# Substitutions in a minibinder against the BAZ1B bromodomain

The binder covers a surface of the human BAZ1B bromodomain formed by loops and neighbouring helices, where aromatic side chains lie alongside arginines and an acidic stretch. It is a 94-residue minibinder that meets this surface mainly through helices 1, 3 and 4. All structures and binding changes described here are computational predictions, not experimental observations.

Target sequence: RRQSLELQKCEEILHKIVKYRFSWPFREPVTRDEAEDYYDVITHPMDFQTVQNKCSCGSYRSVQEFLTDMKQVFTNAEVYNCRGSHVLSCMVKTEQCLVALLHKH

Starting binder: MKSQNKKLGKLMREFLEEIGKNPEDKEKIEKAGKLKPIFEGDKVKKLEIDLGVLDALEDIVDKTEDEKLKKIIGKLLRAIFRMINNGSIIPVPN

Structure prediction before any mutation:
Amino acid sequence: RRQSLELQKCEEILHKIVKYRFSWPFREPVTRDEAEDYYDVITHPMDFQTVQNKCSCGSYRSVQEFLTDMKQVFTNAEVYNCRGSHVLSCMVKTEQCLVALLHKH
Amino acid sequence: MKSQNKKLGKLMREFLEEIGKNPEDKEKIEKAGKLKPIFEGDKVKKLEIDLGVLDALEDIVDKTEDEKLKKIIGKLLRAIFRMINNGSIIPVPN
Repeated sequence: RRQSLELQKCEEILHKIVKYRFSWPFREPVTRDEAEDYYDVITHPMDFQTVQNKCSCGSYRSVQEFLTDMKQVFTNAEVYNCRGSHVLSCMVKTEQCLVALLHKH
Repeated sequence: MKSQNKKLGKLMREFLEEIGKNPEDKEKIEKAGKLKPIFEGDKVKKLEIDLGVLDALEDIVDKTEDEKLKKIIGKLLRAIFRMINNGSIIPVPN
């Protein structure tokens, strides 16, 4: 099925993103122990491990669902972090990396 | 504040245990600088971290093959930068 092949490409892109030097802030869920205030501000937590798990379990029905979760990671970073923070600079670089990888495919 | 210090302490203990299994990385951190308290009288007012330590931690999280260390450093860096953003940790040049 064409959608399944496109989702396989999404998983390949995710593996490259996870290895990208600046993606480290987004590789694991923010736990409640780590930042209790995070869950007061962020209503839809998302991270690259969760995206990977959803790929592995076949939870995504389309490329658009995958991209929505990837965008959610970056939107959460913009909401939670101050302009000029190091984590936000990592987000910008990681999003640019994702855009470049998506154009390749 | 006290909750943030307890969480940082827990992550630091996990980091110290796992970095001990990676002697080259341990040496890199030790040479990079220190995390130091800043006192107001007898009480810890803030923490100070040398920028070299932040750089070394990011380099290790990028390059290490120890997946457990990679996850620990990721959490540690997130905690440190959160505390930098709220003024609890002051980054300083070496």

Each round alters the template, meaning the best design so far. Substitutions always refer to the binder.

## 1. K7L/K71E/G74M

In the starting binder, Lys7 in helix 1 hydrogen-bonds to the backbone of target Asp33. In helix 4, Lys71 pairs with target Glu28, and Gly74 only grazes target Trp24. According to the prediction, K7L/K71E/G74M binds better, and it becomes the template.

Leu7 rests against target Asp33 and Glu34, Met74 spans target Trp24, Arg27 and Glu28, and binder Ser3 gains a hydrogen bond to target Glu36. The added packing probably outweighs placing Glu71 near the like charge of target Glu28, although no substitution is tested alone.

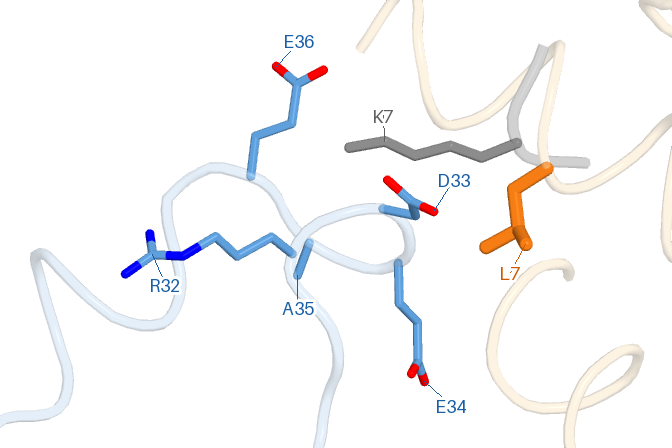
K7L beside target Asp33 and Glu34, with the old side chain gray, the new one orange and target residues blue. The close-ups each come from a single predicted structure, whose polar contacts are dashed; the text counts only contacts that most of the models share.

## 2. L77F

Binder Leu77, in helix 4, lies against target Trp24. L77F tends to worsen predicted binding greatly, so the template stands.

The variant cannot be placed reliably on the target. A rigid, larger ring may not fit the space that leucine occupies.

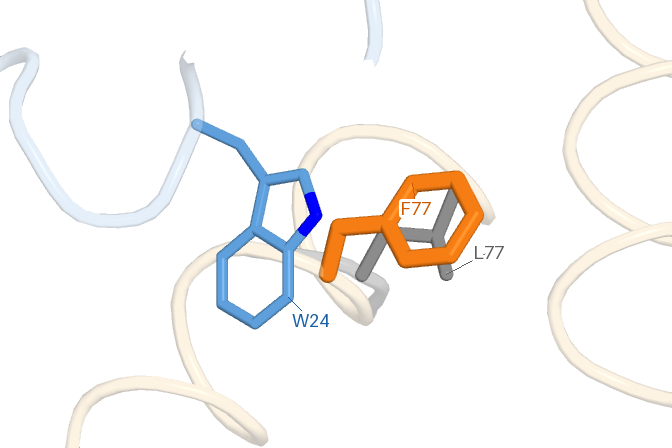
L77F near target Trp24, with the old binder overlaid on the new pose.

## 3. S3Y/D59W/D62Y

Binder Ser3 hydrogen-bonds to target Glu36, while Asp59 and Asp62 in helix 3 form salt bridges with target Arg21. The computed effect of S3Y/D59W/D62Y is about neutral, and the template is kept.

Tyr3 contacts target Asp33 and Glu36, and both new helix 3 rings lean on target Arg21. Aromatic packing may roughly repay the lost polar bonds.

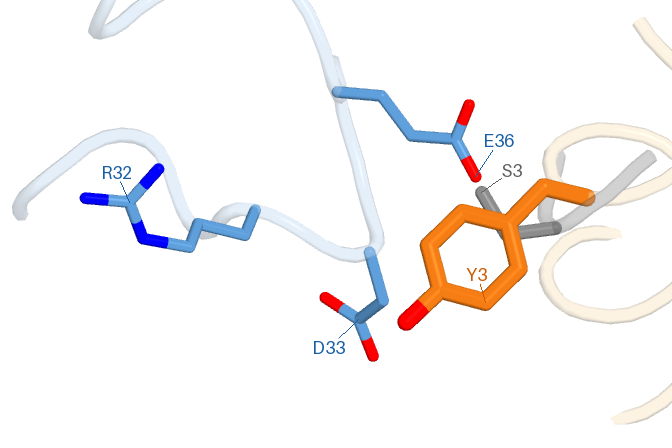
S3Y with target Arg32, Asp33 and Glu36.

## 4. Q4K/E58N/D62Q

Binder Gln4 hydrogen-bonds to the backbone of target Glu34. In helix 3, Glu58 hydrogen-bonds to target Trp24 and His86, and Asp62 pairs with target Arg21. Introducing Q4K/E58N/D62Q sharply lowers predicted affinity, and the set is dropped.

No dependable bound structure emerges. Removing two negative charges from helix 3 may loosen its polar anchoring, but the three contributions cannot be separated.

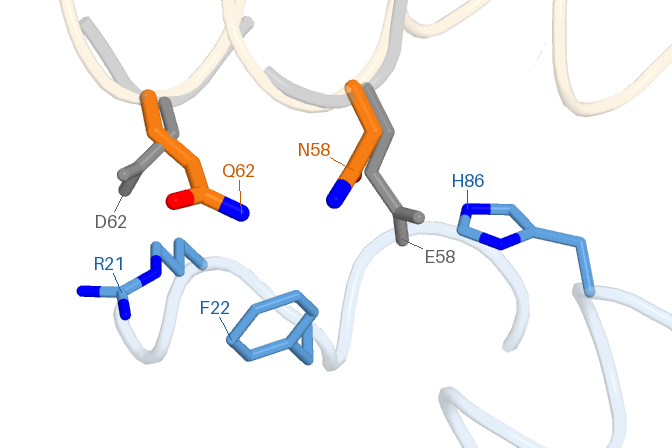
E58N/D62Q near target Arg21, Phe22 and His86, with the old binder superimposed on the new pose.

## 5. S3K

Binder Ser3, early in helix 1, hydrogen-bonds to target Glu36. The S3K variant is predicted to bind worse than the template, so serine stays.

Lys3 forms a salt bridge with target Glu36, but binder Arg82 exchanges its salt bridge and packing with target Glu34 for hydrogen bonds. The new charge pair apparently does not cover the cost of that rearrangement.

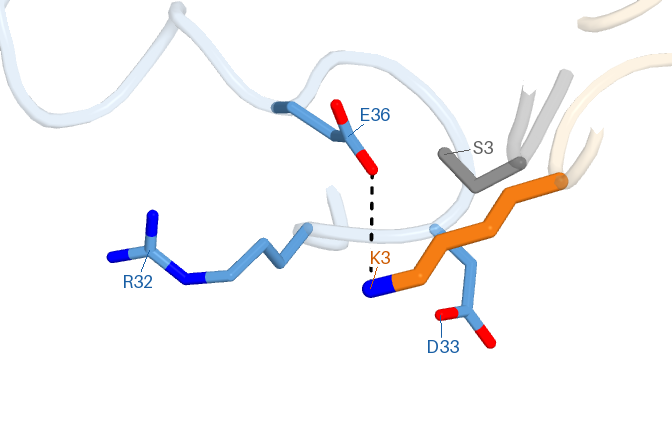
S3K with target Arg32, Asp33 and Glu36.

## 6. M1S

Met1, at the binder's N-terminus, hydrogen-bonds through its backbone to target Glu36. M1S tends to improve modelled binding greatly and is carried forward.

Ser1 makes little contact with target Glu36, while binder Arg82 gains packing against target Tyr80 and a hydrogen bond to target Asn81. A small polar residue may suit this acidic edge, but the local contacts do not explain so large a gain.

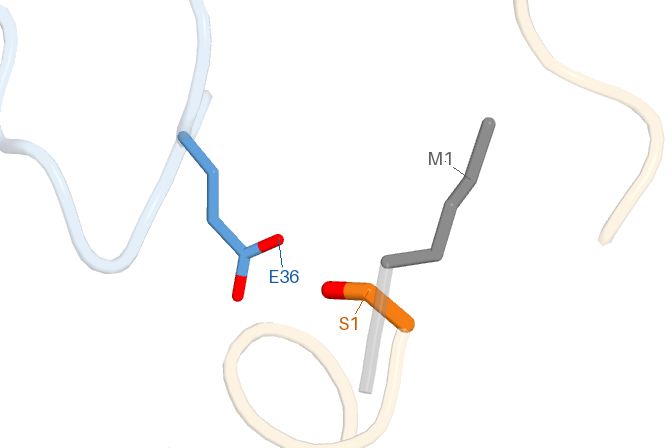
M1S beside target Glu36.

## 7. V61E/R82F

Binder Val61, in helix 3, touches target Trp24. Arg82, in helix 4, pairs with target Glu34 and contacts target Tyr80 and Asn81. The predicted effect of V61E/R82F is favorable, and both substitutions join the template.

Glu61 forms a salt bridge with target Arg27, and Phe82 nestles among target Val30, Glu34, Ala35 and Tyr80. The charge pair, the ring's filling of a partly hydrophobic site, or both could be responsible.

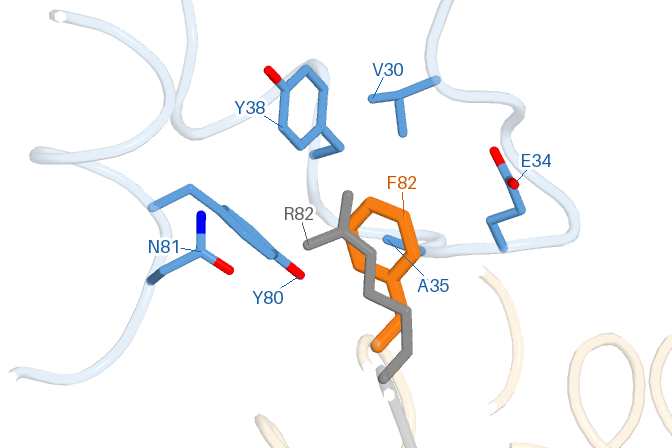
R82F among target Val30, Glu34, Ala35 and Tyr80.

## 8. D62W/F81I

Binder Asp62 pairs with target Arg21, and Phe81 in helix 4 contacts target Trp24, His86 and Val87. Introducing D62W/F81I lowers computed affinity, so neither is retained.

Trp62 touches target Arg21 without pairing charges, and Ile81 does not reach target His86. Binder Asn85 also loses its hydrogen bonds to the target backbone. Any of these losses could contribute.

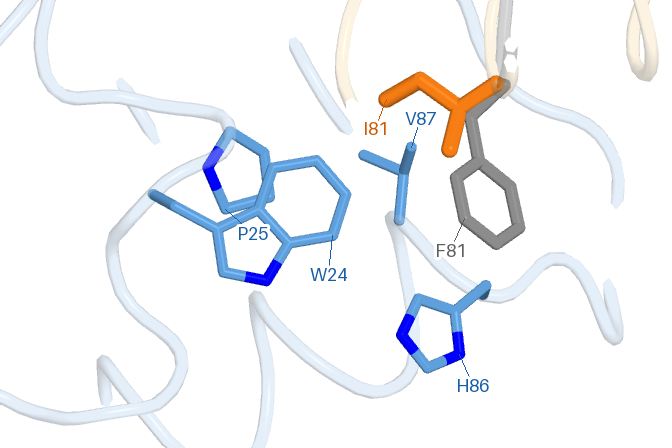
F81I with target Trp24, Pro25, His86 and Val87.

## 9. N85L

Binder Asn85, in helix 4, hydrogen-bonds to the backbone of target Tyr80 and Cys82. According to the prediction, N85L binds worse, and the template is unchanged.

Leu85 lies against target Tyr80, Asn81 and Cys82. Its side chain cannot hydrogen-bond, and in this template packing seems an inadequate replacement.

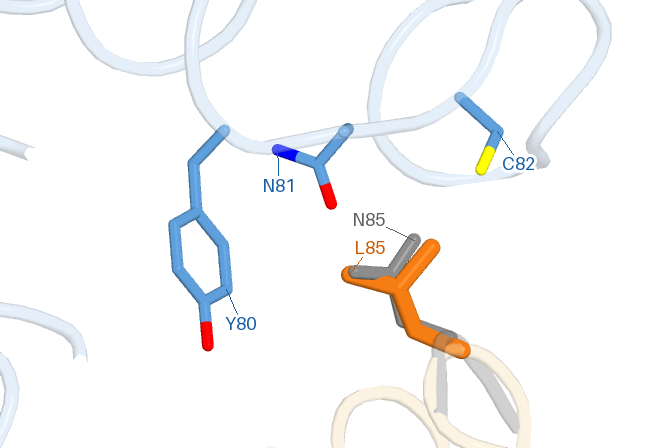
N85L beside target Tyr80, Asn81 and Cys82.

## 10. D50S

Asp50 sits in a binder loop and makes no lasting contact with the target. D50S tends to improve predicted binding and enters the template.

Ser50 makes no lasting contact either, so the interface offers no explanation.

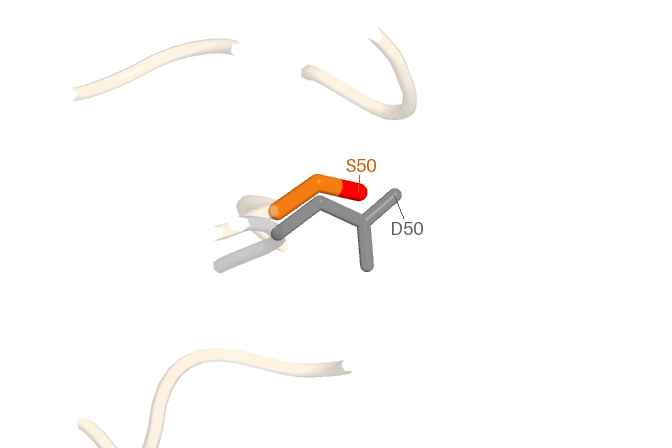
D50S, with no target residue near enough to show.

## 11. S1N/D59Y

In the current template, Ser1 hydrogen-bonds to target Glu36, and Asp59 pairs with target Arg21. The modelled effect of S1N/D59Y is roughly neutral, and the pair is not adopted.

Asn1 only brushes target Glu36. Tyr59 rests on target Arg21, which also loses its salt bridge to binder Asp62. As in round 3, aromatic contact may compensate for lost charge pairing.

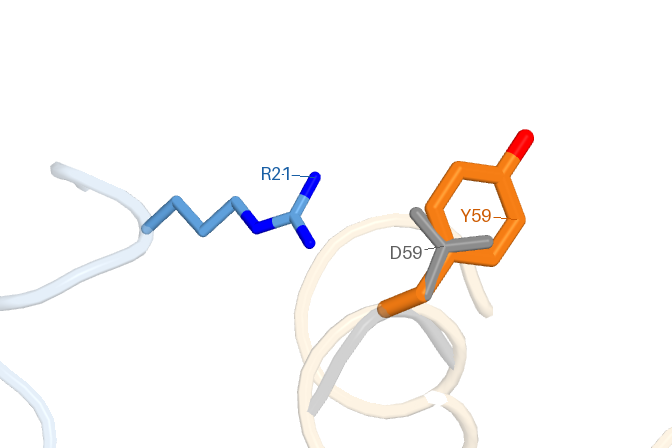
D59Y beside target Arg21.

## 12. N85L

With Ser50 now in the template, binder Asn85 hydrogen-bonds only to the backbone of target Cys82. Introducing N85L here keeps predicted affinity about the same, and asparagine remains.

Leu85 again contacts target Tyr80, Asn81 and Cys82. The difference from round 9 may arise because asparagine has less hydrogen bonding to give up.

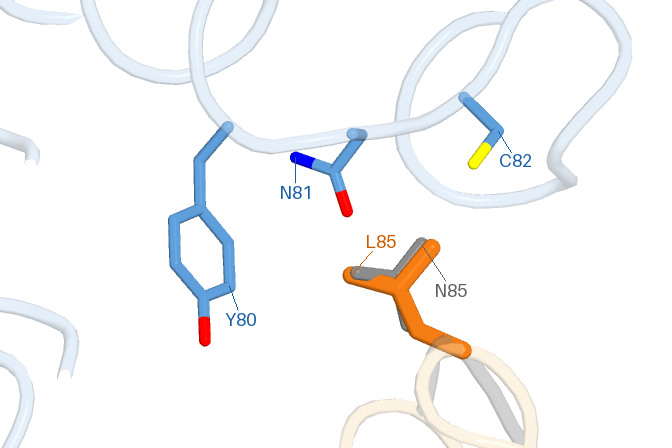
N85L with target Tyr80, Asn81 and Cys82.

## 13. F81T

Binder Phe81 sits against target Trp24, His86 and Val87. The F81T variant is expected to bind much like the template, which is retained.

Of those target residues, Thr81 touches only Val87. The ring therefore appears dispensable, suggesting that its removal alone does not explain round 8.

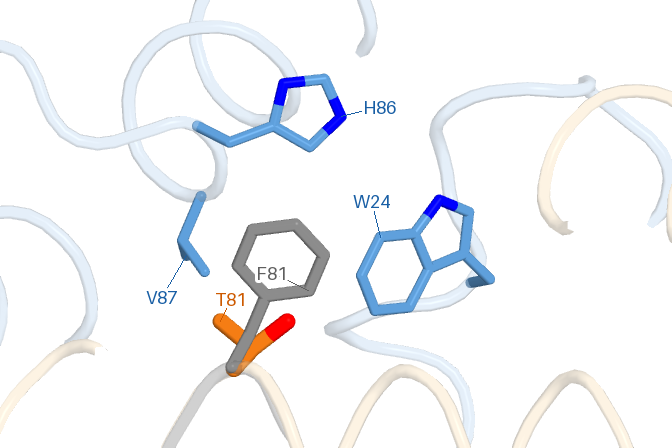
F81T with target Trp24, His86 and Val87.

## 14. S1M/D62A/F81W

Binder Ser1 hydrogen-bonds to target Glu36, Asp62 pairs with target Arg21, and Phe81 contacts target Trp24, His86 and Val87. S1M/D62A/F81W tends to worsen computed binding and is set aside.

Met1 and Ala62 keep their partners but lose the polar bonds, Trp81 misses target Val87, and binder Ser3 loses its bond to target Glu36. Undoing M1S is a plausible cause given round 6, although it is not isolated here.

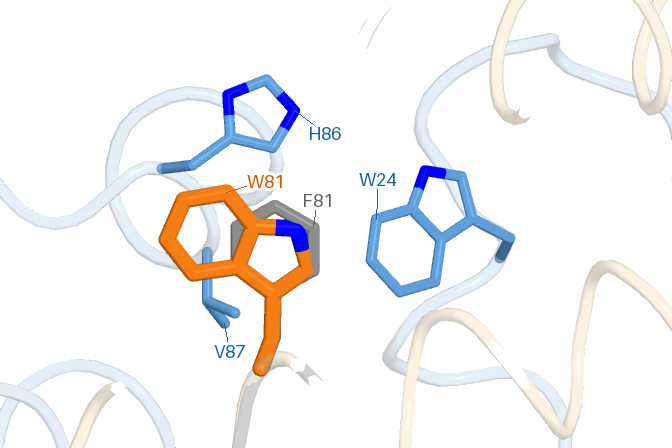
F81W with target Trp24, His86 and Val87.

## The top-ranked design

The best design in the series carries M1S/K7L/D50S/V61E/K71E/G74M/R82F and is predicted to bind far better than the starting binder.

Its sequence: SKSQNKLLGKLMREFLEEIGKNPEDKEKIEKAGKLKPIFEGDKVKKLEISLGVLDALEDIEDKTEDEKLKEIIMKLLRAIFFMINNGSIIPVPN

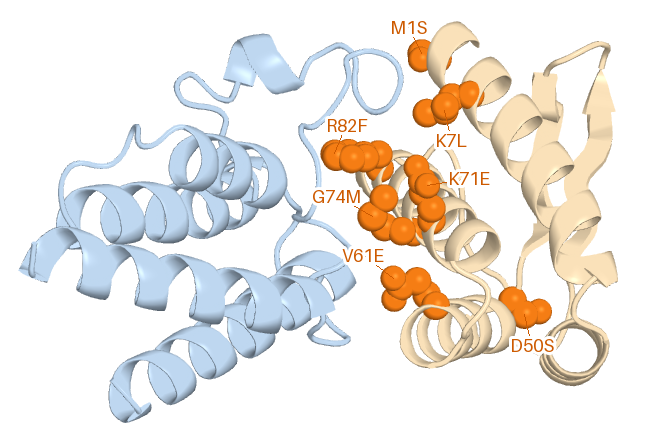
The whole complex, with the target pale blue, the binder pale orange and side chains that differ from the start as orange spheres.

## What this target wants from a binder

The predictions favor a hydrophobic face on binder helix 4, with Met74 and Leu77 against target Trp24, and Phe82 beside target Val30 and Tyr80. Binder Arg78, never varied, ties this face to the target's loop backbone and Glu34. Helix 3 supplies acidic partners: Glu58 for target Trp24 and His86, and Glu61 for target Arg27. Along the target's acidic stretch, the favored binder residues are Ser1, Ser3 and Leu7. Support for positions 7, 58, 61, 74 and 82 comes only from combined substitutions, while Ser50 helps for reasons that remain unclear.

Binder positions 59, 62 and 81 tolerate some replacements without predicted gain, and asparagine at 85 matches or outperforms leucine. The predictions argue against methionine at 1, lysine at 3 and, most strongly, phenylalanine at 77 and the Q4K/E58N/D62Q combination.